The target is a soluble adenylyl cyclase-like protein from Sphingobacteriaceae. Its site is a largely helical surface, with a strip of hydrophobic side chains bordered by charged residues and loops.

Target sequence: MTKNPLLDEQTIAFLKEFAESIRAEIDAIQCTIDIVQKRKQISVFHEPKMTDAATEEAVSSPAKWRRGVLVPVEKFDPFGKLDRKIAYALTRLGTGDRDAILNEIHQAQPDRDKYKLENALAVRMNYLLKNGFVDAQKIGRKYQYQLLKTD

The starting design is a three-helix minibinder of 72 residues: SLSSRLLRRIRSAAVEMARRVAEDGGSEEGRRRARLAFEDLFDEFGGDVDEAEFRSEFVLALEEFVRYIESQ

The two are predicted to dock like this:
């Protein structure tokens, strides 16, 4: 009876399948990026300019504008990413500080560790604000957050 | 690029996930738990790591660990 080892062939096969699925996800992400870049190159190719050359690193990439902006979420998804949960909370609140967002998410998933959520939220809200993926205003010493206007 | 601290966290998480899957014997429930844990793990990094970059480092560490197990 082999209780300890990770040598079980079925377990190894699953771990390999899991790794392959992750690689497929990476390939899908890269394929999407390549398609977008190819379309931009086709557009620019009609008028190829060396000043648009990829060797110039000073120009920011526009690809992140679509990817990270939070959109309204009406229904809580307990299996969703943190960004969707934050979006849910802000949809319900309209505007709220970090504590209000924490409480909204925790109310929707009270069986999850609130302290882990608080730590993750602290880091993630800073990231979202820094990159312009949410809107915020400072009231006193605290930020009030809201979703960017979609329209 | 990732800091060495973040790389160590990702590598440790891949090894821990493999061990927990082994404890569940590769069951359907264990597979579902592994996927949920994987997504939760990425959320815990709080945006310190790009999604594709996290996946790349995680899968490399996972595959390296599986090869190590197979060499035993």
């Amino acid at each position: 009876m082999t209780k300890n080892p990770l040598l079980d062939e079925q377990t190894i096969a699953f771990l390999k399948e899991f790794a392959e699925s992750i690689r497929a996800e990476i390939d899908a992400i890269q394929c999407t990026i390549d398609i977008v870049q190819k379309r931009k190159q086709i557009s620019v190719f009609h008028e190829p300019k060396m000043t648009d050359a990829a060797t110039e690193e000073a120009v920011s990439s526009p690809a992140k504008w679509r990817r990270g902006v939070l959109v309204p979420v009406e229904k809580f998804d307990p299996f969703g990413k943190l960004d969707r949960k934050i979006a849910y909370a802000l949809t319900r609140l309209g505007t709220g500080d970090r504590d209000a967002i924490l409480n909204e998410i925790h109310q929707a998933q009270p069986d999850r560790d609130k302290y882990k959520l608080e730590n993750a939220l602290a880091v993630r809200m800073n990231y979202l604000l820094k990159n312009g993926f949410v809107d915020a205003q400072k009231i006193g010493r605290k930020y009030q957050y809201q979703l960017l206007k979609t329209d | 690029s990732l800091s060495s601290r973040l790389l160590r966290r990702i590598r440790s998480a891949a090894v821990e996930m493999a061990r927990r899957v082994a404890e569940d014997g590769g069951s359907e429930e264990g597979r579902r738990r592994a996927r949920l844990a994987f997504e939760d793990l990425f959320d815990e990094f709080g945006g310190d790591v790009d999604e594709a970059e996290f996946r790349s480092e995680f899968v490399l560490a996972l595959e390296e660990f599986v090869r190590y197990i197979e060499s035993q």

All structures and binding outcomes here are computed predictions, not measurements. Each variant is compared with the parent sequence, the best design so far, and substitutions always refer to the binder.

Problem: What happens with R35A+V59A, which shortens side chains on helices 2 and 3?

Solution: The pair is expected to hurt. Binder R35 lies against target F18, hydrogen-bonds to S21 and forms a salt bridge with E25, while binder V59 nestles among target A19, I22 and R23. The variant cannot be placed reliably on the target. Alanine probably gives up both polar and hydrophobic contacts, though the two losses cannot be separated.

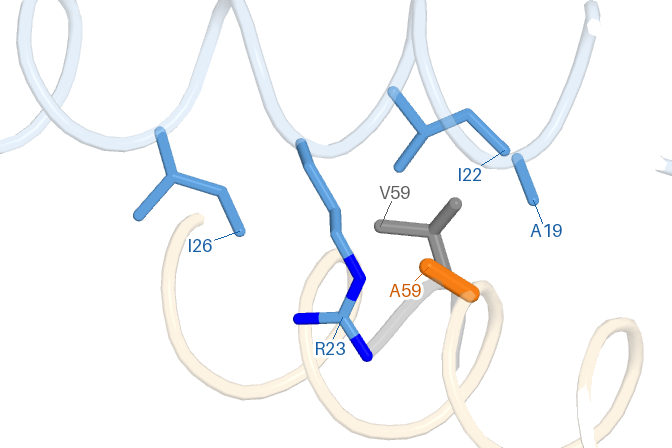
V59A beside target A19, I22, R23 and I26, with the old side chain gray, the new one orange and target residues blue. Each close-up shows one of several predicted models, with close polar atoms joined by dashes; the description keeps to bonds found in a majority of the models.

Problem: How does F42M, on helix 2, fare?

Solution: It is expected to make little difference, so the parent sequence stays. Binder F42 has no consistent partner, whereas flexible methionine reaches target K81. An added contact need not improve a design.

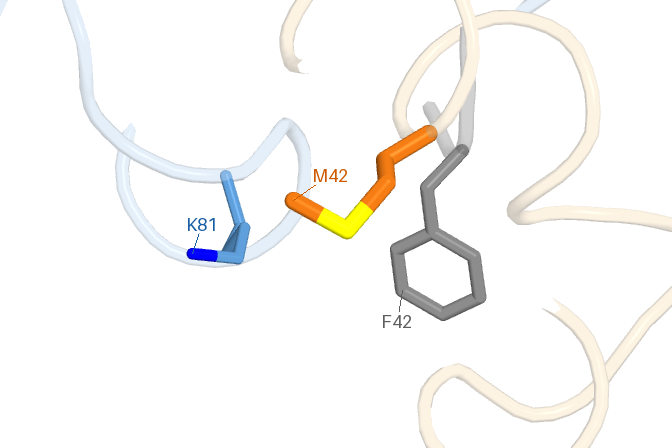
F42M beside target K81.

Problem: What does G26F do in the loop after helix 1?

Solution: Predicted binding is about unchanged, and glycine stays. Binder G26 only grazes target T11. The new ring rests on target F14, and binder R31 gains a salt bridge with target E17. Perhaps losing glycine's backbone freedom offsets these gains.

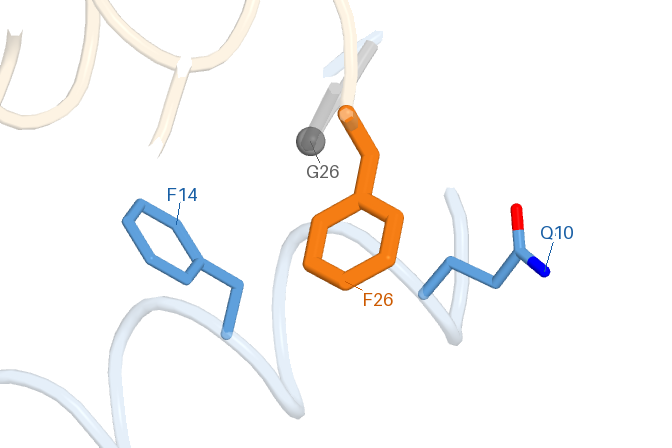
G26F near target Q10 and F14, with the old binder laid onto the new pose.

Problem: What follows from G47N+L62E, in the second loop and helix 3?

Solution: These substitutions are expected to hurt. In the parent sequence, G47 brushes target R124 and L62 sits against target A19; the variant has no dependable bound arrangement. Placing a carboxylate against the hydrophobic strip is a plausible cause, although the loop change may contribute.

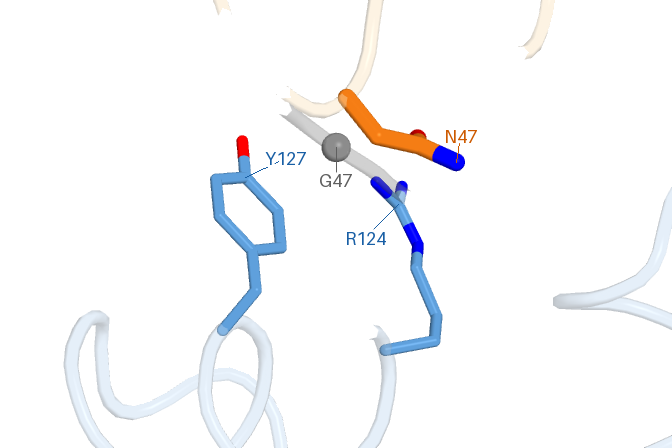
G47N near target R124 and Y127, with the variant laid onto the earlier design's pose.

Problem: Suppose D43L+E63Y replaces acids on helices 2 and 3. What then?

Solution: Expect it to hurt. Binder D43 touches target K81 and L82 and hydrogen-bonds to the L82 backbone, while binder E63 contacts target A19 and pairs with R23. Leucine cannot make that hydrogen bond, nor tyrosine that salt bridge. Either loss could matter, but the variant's placement is too uncertain to show new contacts.

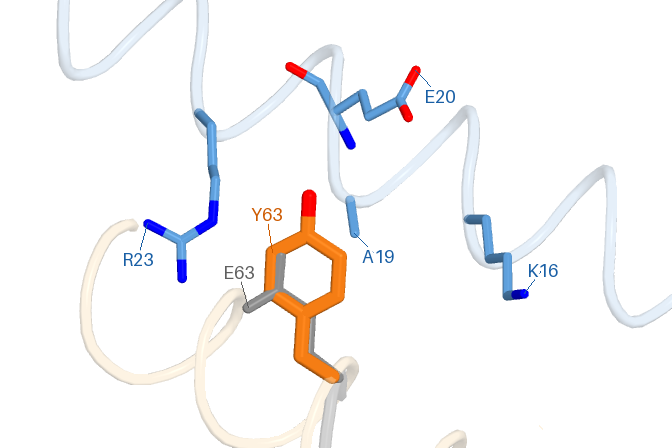
E63Y near target K16, A19, E20 and R23, with the variant laid onto the earlier design's pose.

Problem: How does the design respond to E39Q+S56R, on helices 2 and 3?

Solution: This pair is expected to help greatly, and the variant becomes the parent sequence. Binder E39 and S56 scarcely reach target K81 and I26, respectively. Now Q39 lies against target R112 and hydrogen-bonds to it through the binder backbone, while R56 covers target I26, plausibly using arginine's long aliphatic stem. Binder D40 also gains contact with target K116, and binder F42 with target G80 and K81. The fit seems closer, but neither substitution can be credited alone.

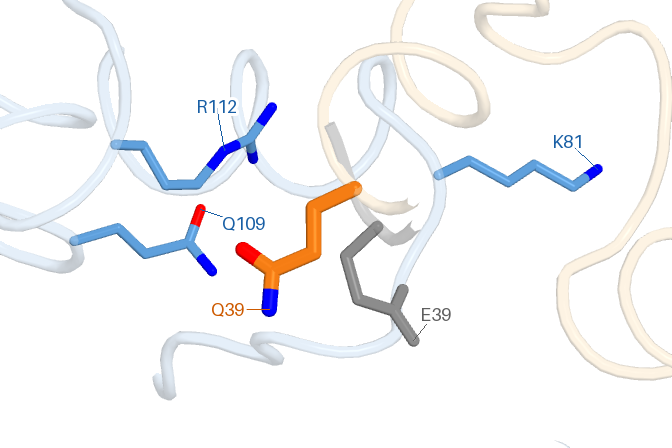
E39Q with target K81, Q109 and R112.

Problem: What does the loop substitution G26F do in this new parent sequence?

Solution: Here it is expected to hurt badly. Binder G26 again only skims target T11, but with phenylalanine no trustworthy complex emerges. The contacts do not explain the difference from the earlier neutral result, which suggests that a substitution's effect depends on the surrounding sequence.

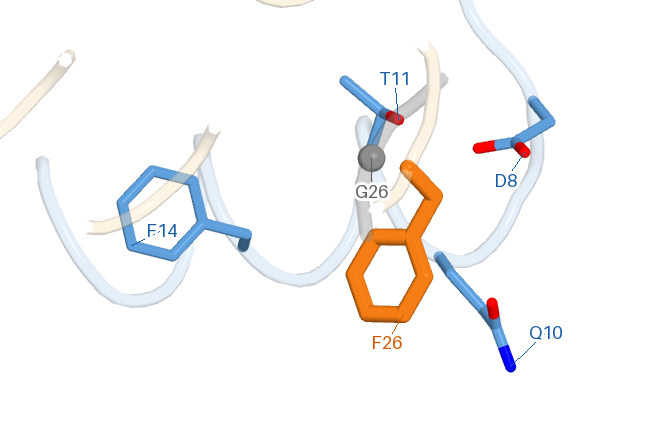
G26F with target D8, Q10, T11 and F14.

Problem: What comes of F42T+G47H, in helix 2 and the following loop?

Solution: Together they are expected to hurt. Binder F42 now rests on target G80 and K81, whereas the smaller threonine hardly reaches K81. Histidine meets target V123, replacing glycine's faint contacts with K81, D83 and R124. Binder Q39 shifts from target R112 to F79, and binder D43 loses a salt bridge with target K85. The new contacts apparently do not repay the disturbance along helix 2.

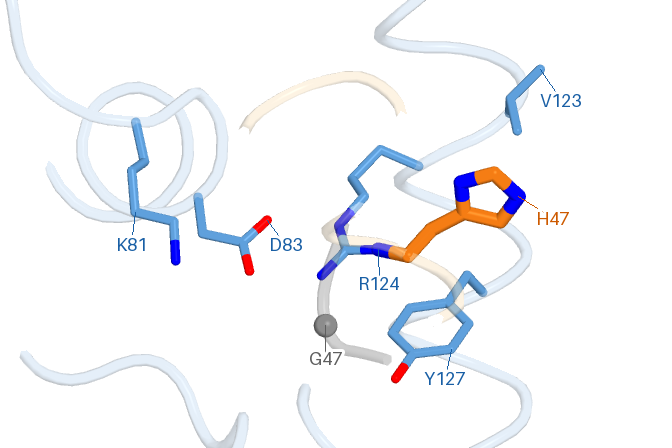
G47H with target K81, D83, V123, R124 and Y127.

Problem: What is the effect of E51I+V66F, at opposite ends of helix 3?

Solution: The combination is expected to hurt severely. Binder E51 sits near the like-charged target D77, and binder V66 fits against target L15 and K16. Although isoleucine removes that repulsion, the variant finds no convincing placement. Phenylalanine may be too bulky for valine's space, or the glutamate may be more useful than it looks.

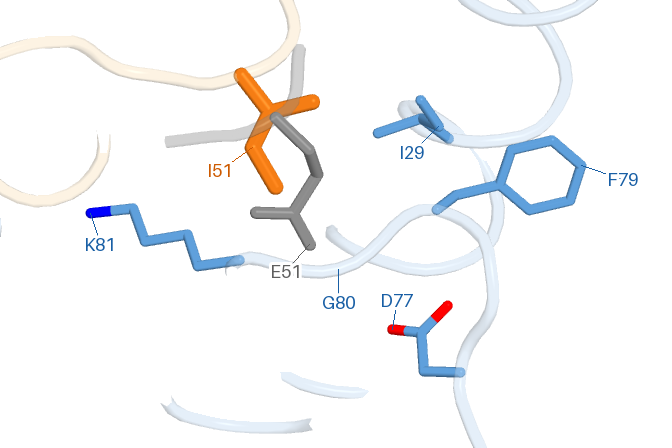
E51I with target I29, D77, F79, G80 and K81.

Problem: Where does A18W+R32H, on helices 1 and 2, leave the design?

Solution: It is expected to hurt a great deal. Binder position 18 contacts target L15 before and after, and position 32 remains at the fringe of target D111. Some contacts appear elsewhere, but binder R56 leaves target I26. One inference is that tryptophan, wedged into an alanine-sized space, shifts the binder, though its effect is not isolated.

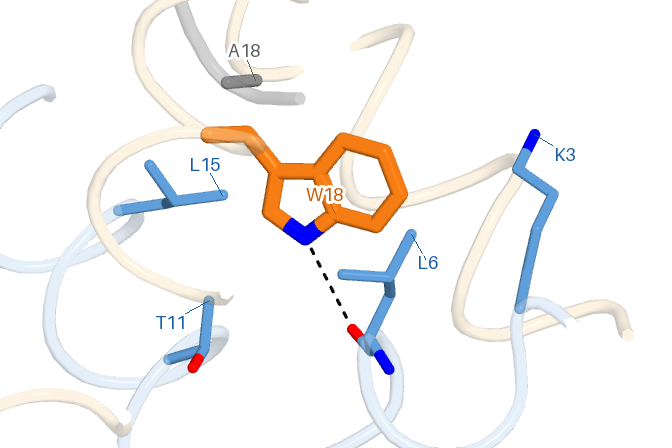
A18W with target K3, L6, T11 and L15.

Problem: And A52I+L60K, both on helix 3?

Solution: These are expected to help, and both enter the parent sequence. Binder A52 hardly reaches target I26 and I29, while isoleucine settles against I29 and Q30. Binder L60 only brushes target R23, and lysine has no lasting partner. Better hydrophobic filling at position 52 is the likelier explanation, but a contribution from K60 cannot be excluded.

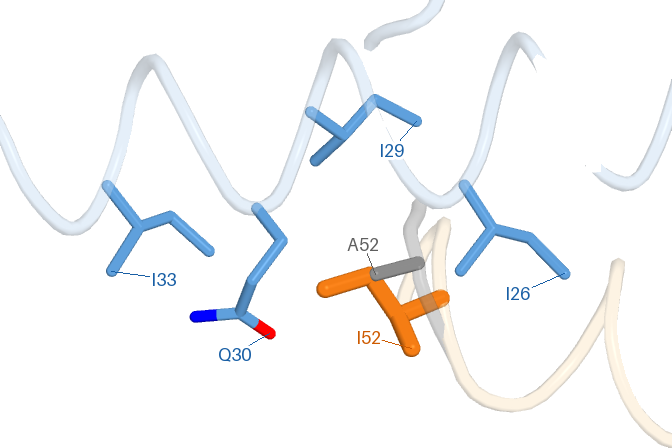
A52I with target I26, I29, Q30 and I33.

Problem: What does adding a hydroxyl through F38Y do on helix 2?

Solution: The substitution is expected to hurt. Either ring lies against target F18 and I22, so the partners are unchanged. The hydroxyl probably pays a price for leaving water to enter a nonpolar patch.

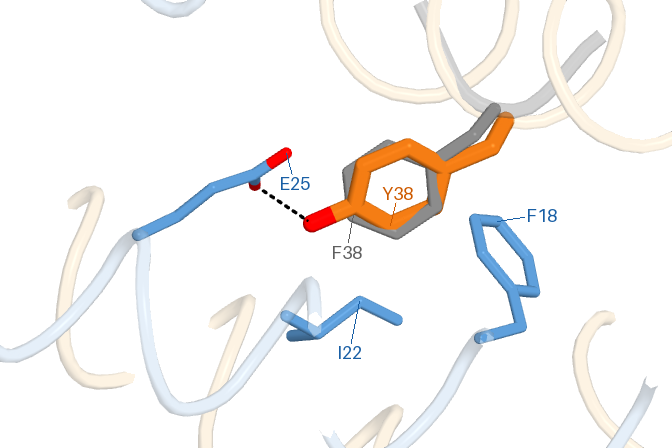
F38Y with target F18, I22 and E25.

Problem: How does A37I, on helix 2, turn out?

Solution: It is expected to help and is carried forward. Neither alanine nor isoleucine keeps contact with the target. Elsewhere, binder R35 gains a salt bridge with target E25, binder E51 moves from target I29 to G80, and binder F58 leaves target I22. Isoleucine may adjust packing within the binder, but the contacts give no direct explanation.

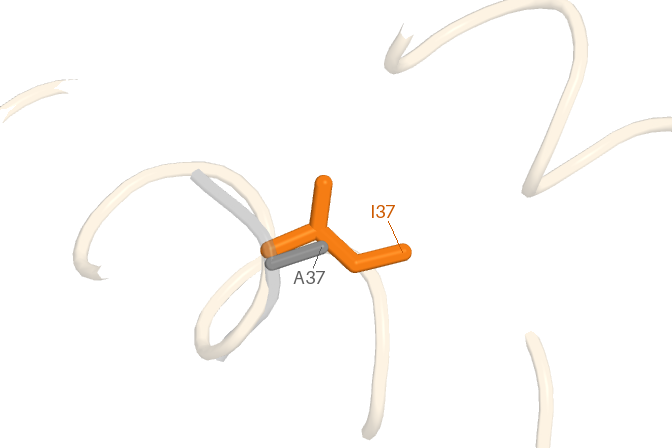
A37I, with no target residue close enough to be drawn.

Problem: What happens when A22G removes a methyl group from helix 1?

Solution: Removing it is expected to hurt. Alanine fits against target P5 and L6, whereas glycine merely grazes T11. Binder V21 loses target L15 and binder A34 loses target F18, despite new salt bridges elsewhere. The methyl probably supports both local packing and the helix itself.

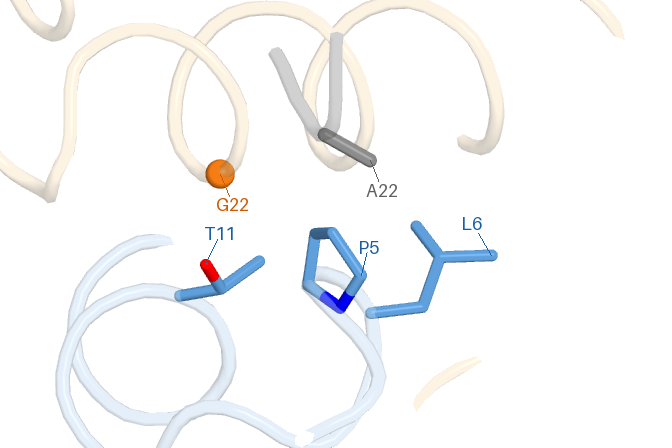
A22G with target P5, L6 and T11.

Problem: What should we predict for A18G+L62A, on helices 1 and 3?

Solution: Trimming both is expected to hurt substantially. Binder A18 and L62 rest on target L15 and A19, respectively. Their replacements make only glancing contacts, G18 with target T11 and L15, and A62 with target L15 and F18. Binder V21 and A22 also lose packing, suggesting an underfilled hydrophobic interface.

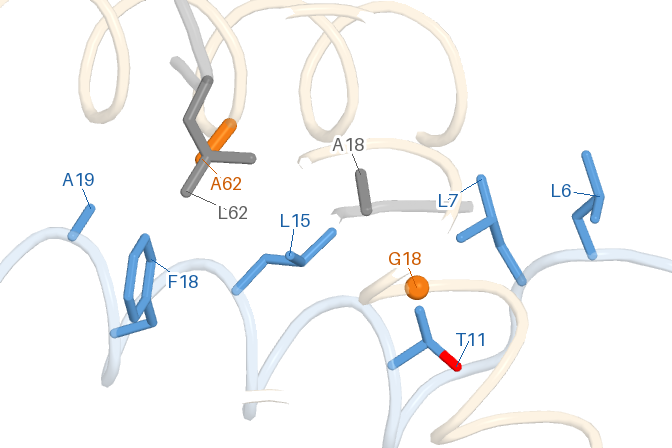
A18G+L62A with target L6, L7, T11, L15, F18 and A19.

Problem: How does L36N, a polar replacement on helix 2, compare?

Solution: Asparagine is expected to hurt, so leucine stays. Binder L36 leans on target D111; N36 hydrogen-bonds to that residue's backbone and touches target R112. Meanwhile, binder V21 loses target L15 and binder A22 loses target L6. A hydrogen bond that competes with water may not compensate for altered packing along helix 1.

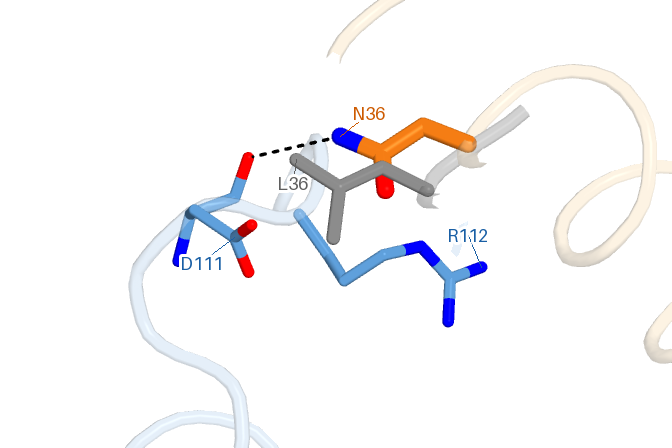
L36N with target D111 and R112.

The best design carries A37I+E39Q+A52I+S56R+L60K and is predicted to bind far better than the start, with a confidently modelled interface.

Final sequence: SLSSRLLRRIRSAAVEMARRVAEDGGSEEGRRRARLIFQDLFDEFGGDVDEIEFRREFVKALEEFVRYIESQ

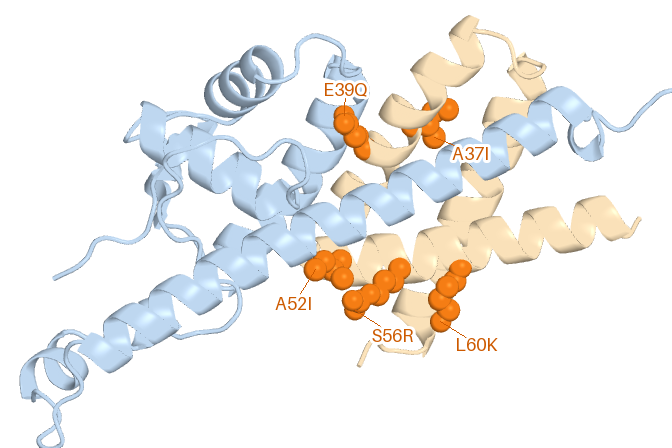
The whole final complex, with the target pale blue, the binder pale orange and side chains that differ from the start as orange spheres.

The predictions favor a closely fitted nonpolar face against target L6, F14, L15, F18, A19 and I22. On the binder, that means small alanines at 18 and 22, phenylalanine at 38, and aliphatic side chains at 21, 59, 62 and 66. Binder I52 and the long R56 extend this coverage to target I29 and I26. Each arrives with a companion, K60 and Q39 respectively, while I37 is favored without steadily touching the target.

Around that face, the favored design matches charges: binder R35 with target E25, binder D40 and D43 with target R112, binder E63 with target R23, and binder E70 with target K16. Binder L36, Q39 and F42 lie against the target's loops.

The predictions disfavor glycine at binder position 22, asparagine at 36, tyrosine at 38 and, once Q39 and R56 are present, phenylalanine at 26. Paired substitutions also caution, less specifically, against large aromatics at 18 and 66, shrinking or charging the hydrophobic face, replacing G47, and removing the charges at 35, 43, 51 and 63.